Scientist: The target is a putative peptidase domain-containing protein from Saccharomycetales, with this sequence: MRTSTFTAILSVLTSGVFASPISFQPLEVKATNVSTAVSIEGITDSYLETWDDFTYPSIENCNATQVKMINKYYQDLLEVASVARAHLISEGVDEAFEHWFGENGNPLTVLGVIDNIVQGDKSGVLYRCDDIEGTCASHPTTYPGYHRVNASQETVLCDLFFTSKKPLEDMCVIGNITTVKPKKFAGIDLFHRFLHIESISKGFVAEYVEDMDQLVDYAEHNSSYAVINTDNILYYIAESYALELTPGGCLGDYPGN

The starting minibinder is: MWTKEEAEKKKKYQLKILAQRIKSLQKNFGKASEDMKDVFQDKYDYVVDTYQKRLEEIEKILQ

Colleague: All structures and mutation effects here come from computational prediction, not measurement.

Scientist: What happens with Gln26 to Val in the binder's first helix, plus Tyr44 to Met in its second?

Colleague: Affinity is expected to stay about the same. Neither original residue has a steady target contact. Val26 grazes target Met1 and Ile9, Met44 rests against target Met1, and the pose shifts so that binder Arg54 reaches target Glu79 and Tyr241. These contacts bring no evident benefit, and the starting design remains the reference.

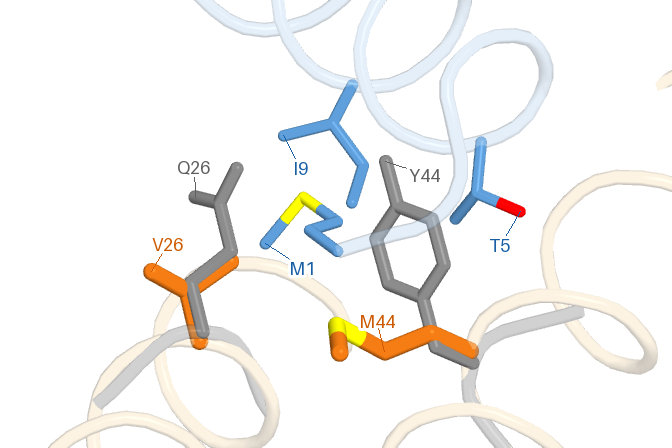
Gln26 to Val and Tyr44 to Met, with old side chains gray, new ones orange, and target Met1, Thr5 and Ile9 blue. Only one of the repeated predictions is pictured each time, with dashes for its possible hydrogen bonds; the text counts only contacts that most of the models share.

Scientist: How about Ile17 to Phe, in the first helix?

Colleague: That is expected to reduce affinity. Ile17 sits against target Val83 and Ala86, while the Phe candidate cannot be placed reliably. An aromatic ring may be too bulky for that patch. Ile17 stays.

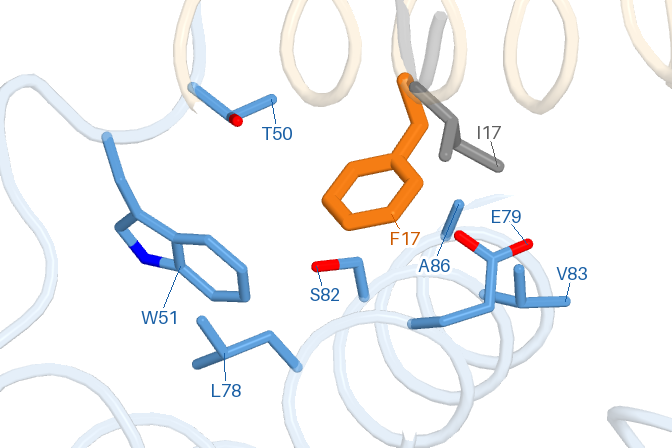
Ile17 to Phe, overlaid on the reference pose near target Ser82, Val83 and Ala86.

Scientist: And Lys10 to Glu, earlier in that helix?

Colleague: It is expected to reduce affinity greatly. Lys10 forms a salt bridge with target Glu244, and the candidate has no dependable pose. Reversing the charge probably turns attraction into repulsion, so Lys10 is retained.

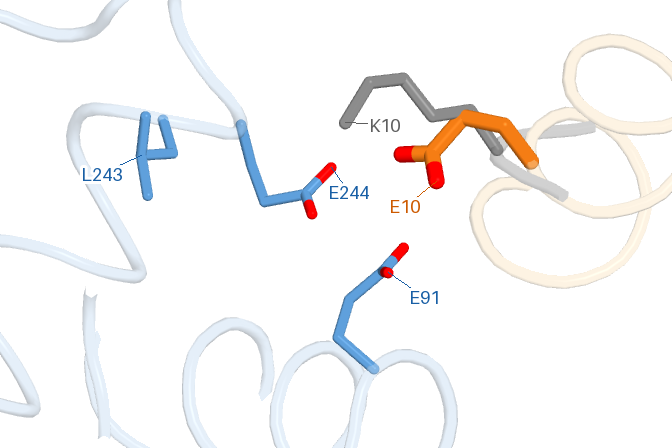
Lys10 to Glu, overlaid on the reference pose beside target Glu91 and Glu244.

Scientist: What do Val48 to Ile and Gln52 to Phe do in the second helix?

Colleague: Together they are expected to reduce affinity. Neither original residue engages the target steadily, nor does Ile48. Phe52 meets target Ile9 in a shifted pose, which doesn't explain the loss. Both mutations are dropped.

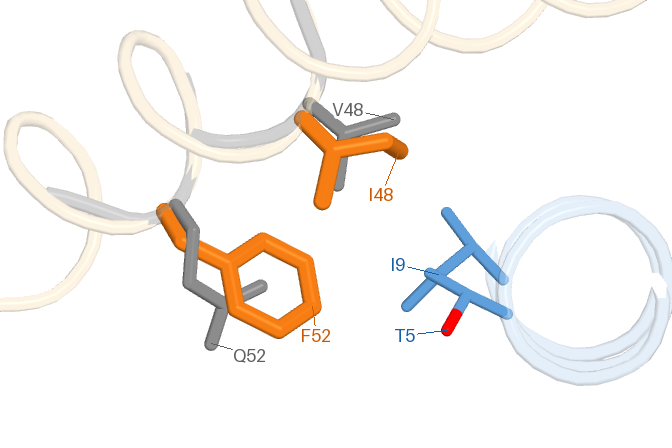
Val48 to Ile and Gln52 to Phe, with target Thr5 and Ile9.

Scientist: Back in the first helix, what about Lys9 to Met?

Colleague: This mutation is expected to reduce affinity. Lys9 pairs with target Glu91, whereas neutral Met9 finds no steady partner. The binder moves, gaining contacts with target Thr5 and Phe18 but separating its Tyr13 from target Ala86. The lost salt bridge is a likely cost, and the reference stands.

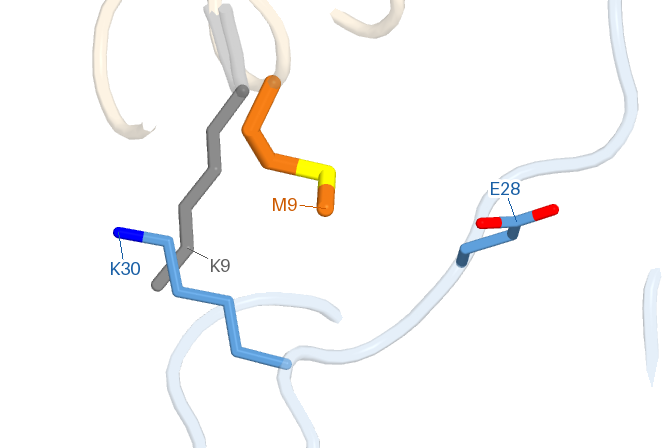
Lys9 to Met, with target Glu28 and Lys30.

Scientist: What comes of Arg21 to Met, further along that helix?

Colleague: It is expected to enhance affinity greatly, and this candidate becomes the reference. Arg21 hydrogen-bonds to target Gln75 and forms a salt bridge with target Glu79. Met21 simply lies against Glu79, and in the adjusted pose binder Lys43 takes up a salt bridge to that acid. A flexible nonpolar chain may fit better here while another residue satisfies the charge.

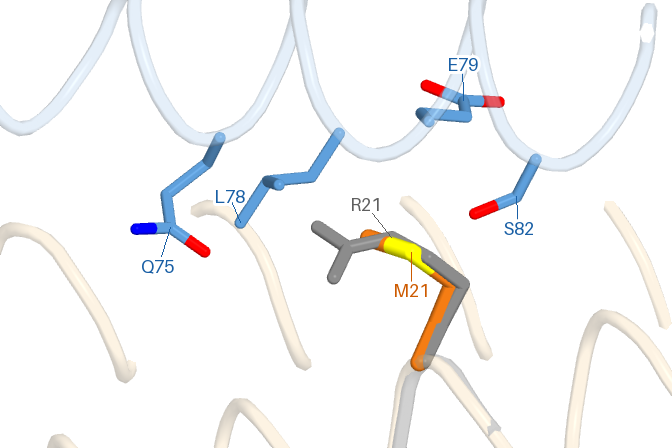
Arg21 to Met, among target Gln75, Leu78, Glu79 and Ser82.

Scientist: What about Lys16 to Val in the first helix with Met36 to Leu in the second?

Colleague: The pair is expected to enhance affinity, and both carry forward. Val16 keeps the lysine's contact with target Leu48 but gives up a salt bridge to target Glu49. Leu36 still meets target Val67 and Lys68, though no longer Asn71. As the pose shifts, binder Ile17, Met21 and Phe40 gain contacts with target Ser82, Leu78 and Asn71, respectively. Better overall packing may be responsible, but neither mutation can be credited alone.

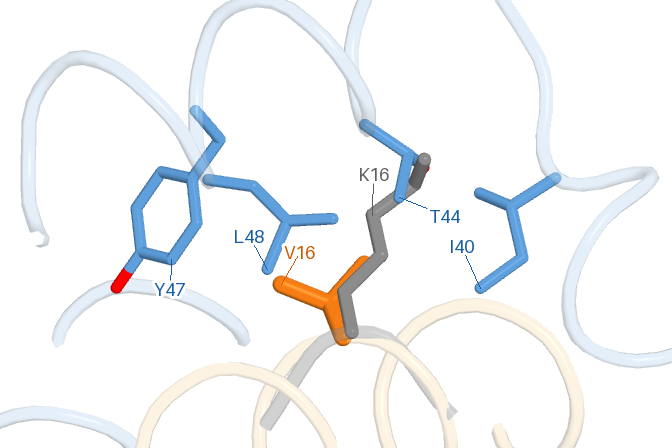
Lys16 to Val, near target Tyr47 and Leu48.

Scientist: And Ile17 to Val with Ile22 to Thr, both in the first helix?

Colleague: They are expected to enhance affinity, so both join the reference. Val17 retains target Ser82 and Val83 but loses Ala86, and position 22 has no steady contact before or after. The binder resettles, bringing its Met21 against target Phe54 and breaking its Tyr13 hydrogen bond to target Glu244. A preference for a compact residue at 17 would also fit the Phe result, although Thr22 could contribute.

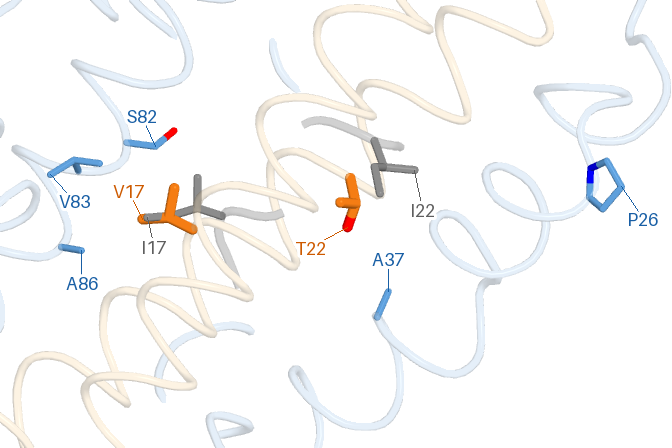
Ile17 to Val and Ile22 to Thr, with target residues including Ser82, Val83 and Ala86.

Scientist: How does Gln20 to Trp in the first helix fare alongside Ser33 to Met in the connecting loop?

Colleague: This candidate is expected to reduce affinity sharply and is set aside. Gln20 lies against target Trp51 and Phe54 and hydrogen-bonds to the backbone of target Asp52, while Ser33 has no steady partner. The new pose is uncertain. Tryptophan may crowd the target's aromatic rings, but the two effects can't be separated.

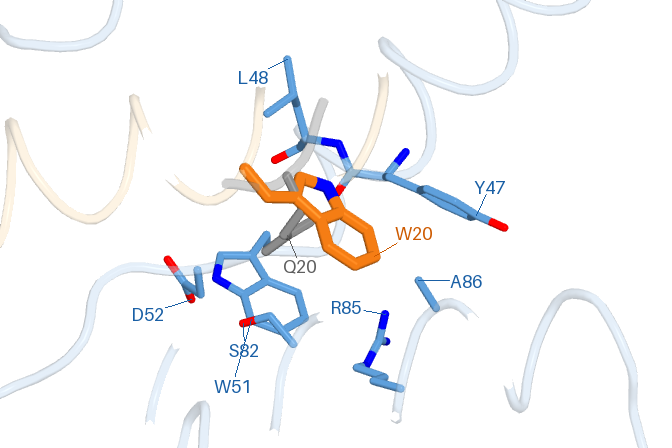
Gln20 to Trp, near target Leu48, Trp51 and Asp52.

Scientist: What about Gln41 to Val and Lys43 to Tyr, in the second helix?

Colleague: These are expected to reduce affinity greatly. Gln41 makes no steady contact, but Lys43 lies along target Gln75 and forms salt bridges with target Asp76 and Glu79. No reliable pose emerges for the candidate. Losing that positive charge is a plausible cause, and neither mutation is kept.

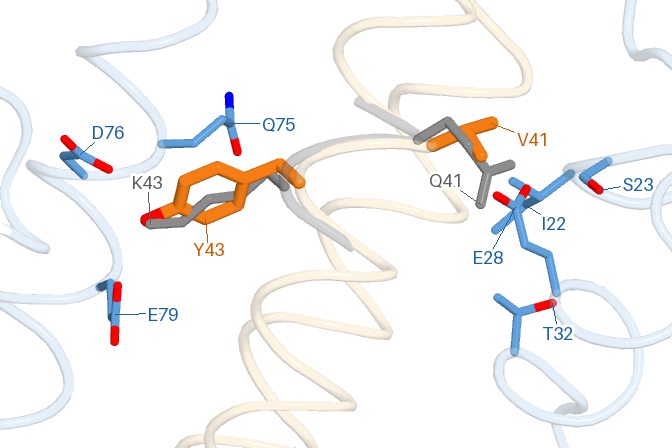
Gln41 to Val and Lys43 to Tyr, overlaid on the reference pose with target residues including Gln75, Asp76 and Glu79.

Scientist: And Lys9 to Leu with Phe29 to Trp, toward opposite ends of the first helix?

Colleague: The combination is expected to reduce affinity. Leu9 trades the salt bridge to target Glu91 for contact with target Ser90. Trp29 reaches target Met1 where Phe29 has no steady partner, and binder Gln20 slips off target Phe54. As with Met9, the missing charge may matter, though Trp29 could share the blame. The reference is unchanged.

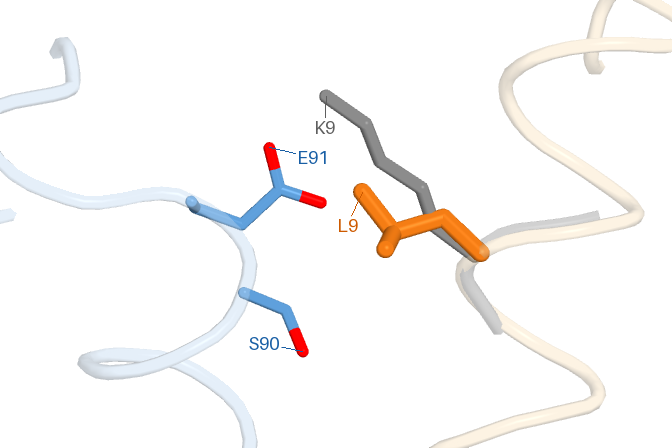
Lys9 to Leu, beside target Ser90 and Glu91.

Scientist: What does Lys43 to Tyr do by itself?

Colleague: Even alone, it is expected to reduce affinity greatly. Tyr43 touches target Lys72, Gln75 and Asp76 and hydrogen-bonds to Asp76 and Glu79, but both salt bridges vanish. In the altered pose, binder Lys23 pairs with target Asp52, while binder Tyr46 leaves target Glu169. Neutral hydrogen bonds apparently cannot replace a positive charge between two acids, so Lys43 stays.

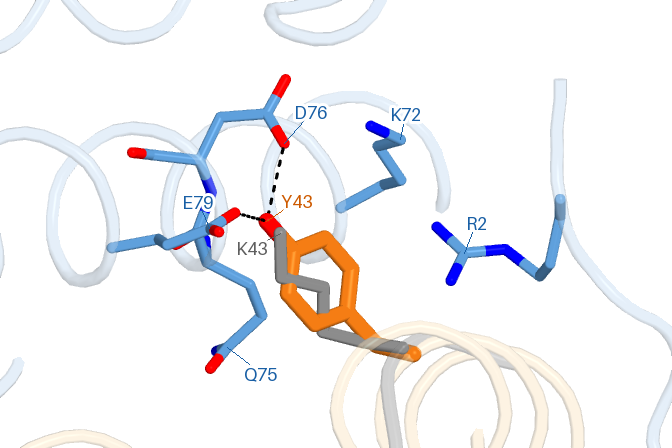
Lys43 to Tyr, with target Lys72, Gln75, Asp76 and Glu79.

Scientist: How about Ser24 to Tyr, in the first helix?

Colleague: That is expected to reduce affinity. Ser24 touches target Phe54 and hydrogen-bonds to target Tyr56. Tyr24 keeps Phe54 and adds target Leu78 but loses the hydrogen bond, and binder Gln20 and Met21 both part from Phe54. The large ring seems to displace its neighbours, and Ser24 remains.

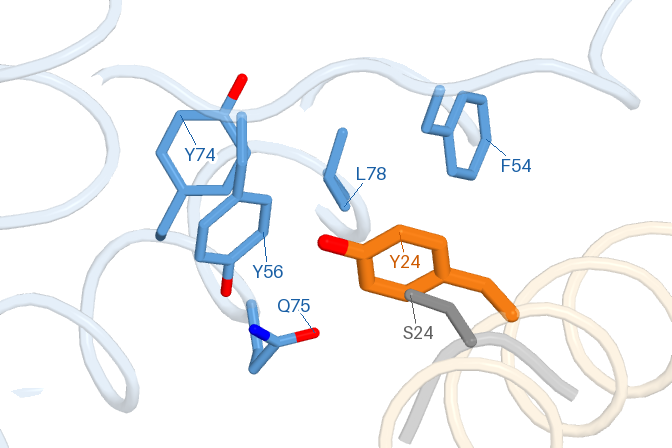
Ser24 to Tyr, among target Phe54, Tyr56 and Leu78.

Scientist: And Tyr13 to Val, in the same helix?

Colleague: It is expected to enhance affinity, giving a new reference. Tyr13 rests on target Ala86 and Ser90, whereas Val13 meets target Ala86 and Glu244. With the accompanying shift, binder Trp2 reaches Glu244, binder Lys10 adds a salt bridge to target Glu91, and binder Arg54 hydrogen-bonds to the backbone of target Leu245. The smaller side chain may let this end settle closer.

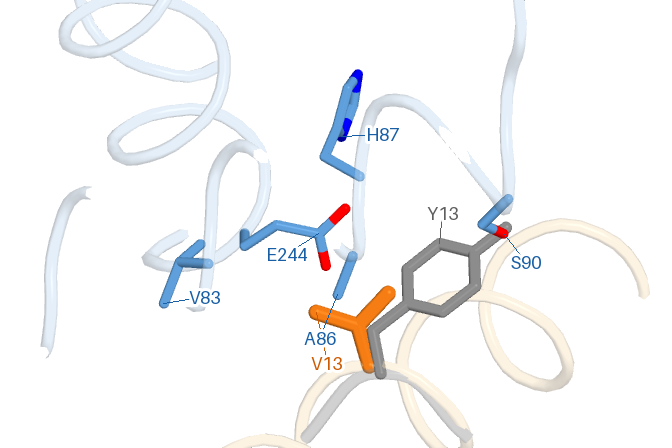
Tyr13 to Val, near target Ala86, Ser90 and Glu244.

Scientist: What follows from Val16 to Gln and Gln20 to Lys, a helical turn apart?

Colleague: Little change in affinity is expected, so neither is adopted. Val16 sits against target Tyr47 and Leu48, while Gln16 only brushes target Leu48, Trp51 and Ala86. Lys20 preserves the contacts with target Trp51 and Phe54 and adds a hydrogen bond to the backbone of target Asp52, which the current reference lacks. The loss and gain may cancel.

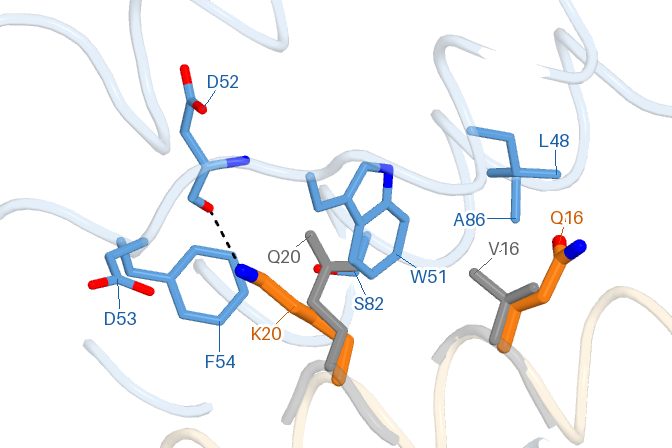
Val16 to Gln and Gln20 to Lys, with target Leu48, Trp51, Asp52 and Phe54.

Scientist: And Gln26 to Phe, late in the first helix?

Colleague: Affinity is expected to remain similar, and Gln26 is kept. It touches target Phe6, whereas Phe26 has no steady contact in the shifted pose. That interaction appears to contribute little.

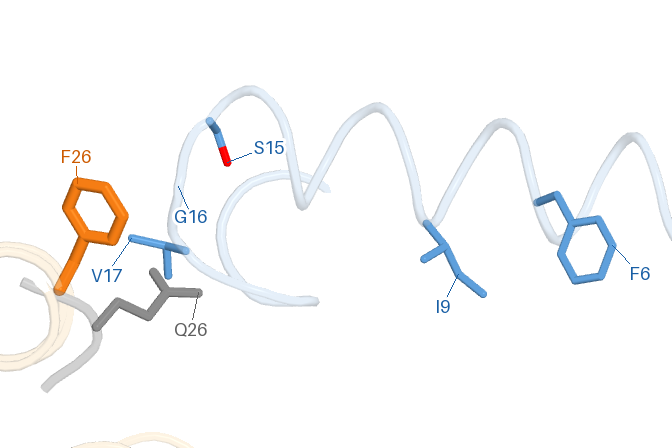
Gln26 to Phe, with target Phe6 and Ile9.

Scientist: Which design comes out best overall?

Colleague: The one carrying Tyr13 to Val, Lys16 to Val, Ile17 to Val, Arg21 to Met, Ile22 to Thr and Met36 to Leu. Together these are expected to enhance affinity greatly over the start, and the interface is predicted with confidence. Its sequence is: MWTKEEAEKKKKVQLVVLAQMTKSLQKNFGKASEDLKDVFQDKYDYVVDTYQKRLEEIEKILQ

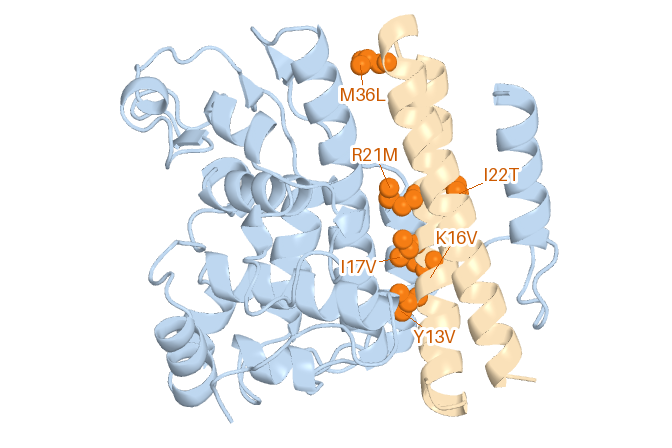
The whole final complex, with the target pale blue, the binder pale orange and side chains that differ from the start as orange spheres.

Scientist: So what does this target want from a binder?

Colleague: The predictions favor positive charges facing its acids: binder Lys9 and Lys10 near target Glu91 and Glu244, and binder Lys43 between target Asp76 and Glu79. Along the first helix they favor modest nonpolar side chains, most clearly Met21 against target Phe54, Leu78 and Glu79, and Val13 against target Ala86. Binder Val16, Val17 and Leu36 also suit their patches, though their support comes from paired mutations. Beside target Trp51, Phe54 and Tyr56, a slender polar residue at binder position 20 and a small hydrogen-bonding one at 24 appear to fit.

The predictions argue against removing or reversing those three lysine charges, and against aromatic bulk at binder positions 13, 17, 24 and possibly 20. Adding hydrophobic contacts with the target's N-terminal segment brings no predicted gain in these candidates.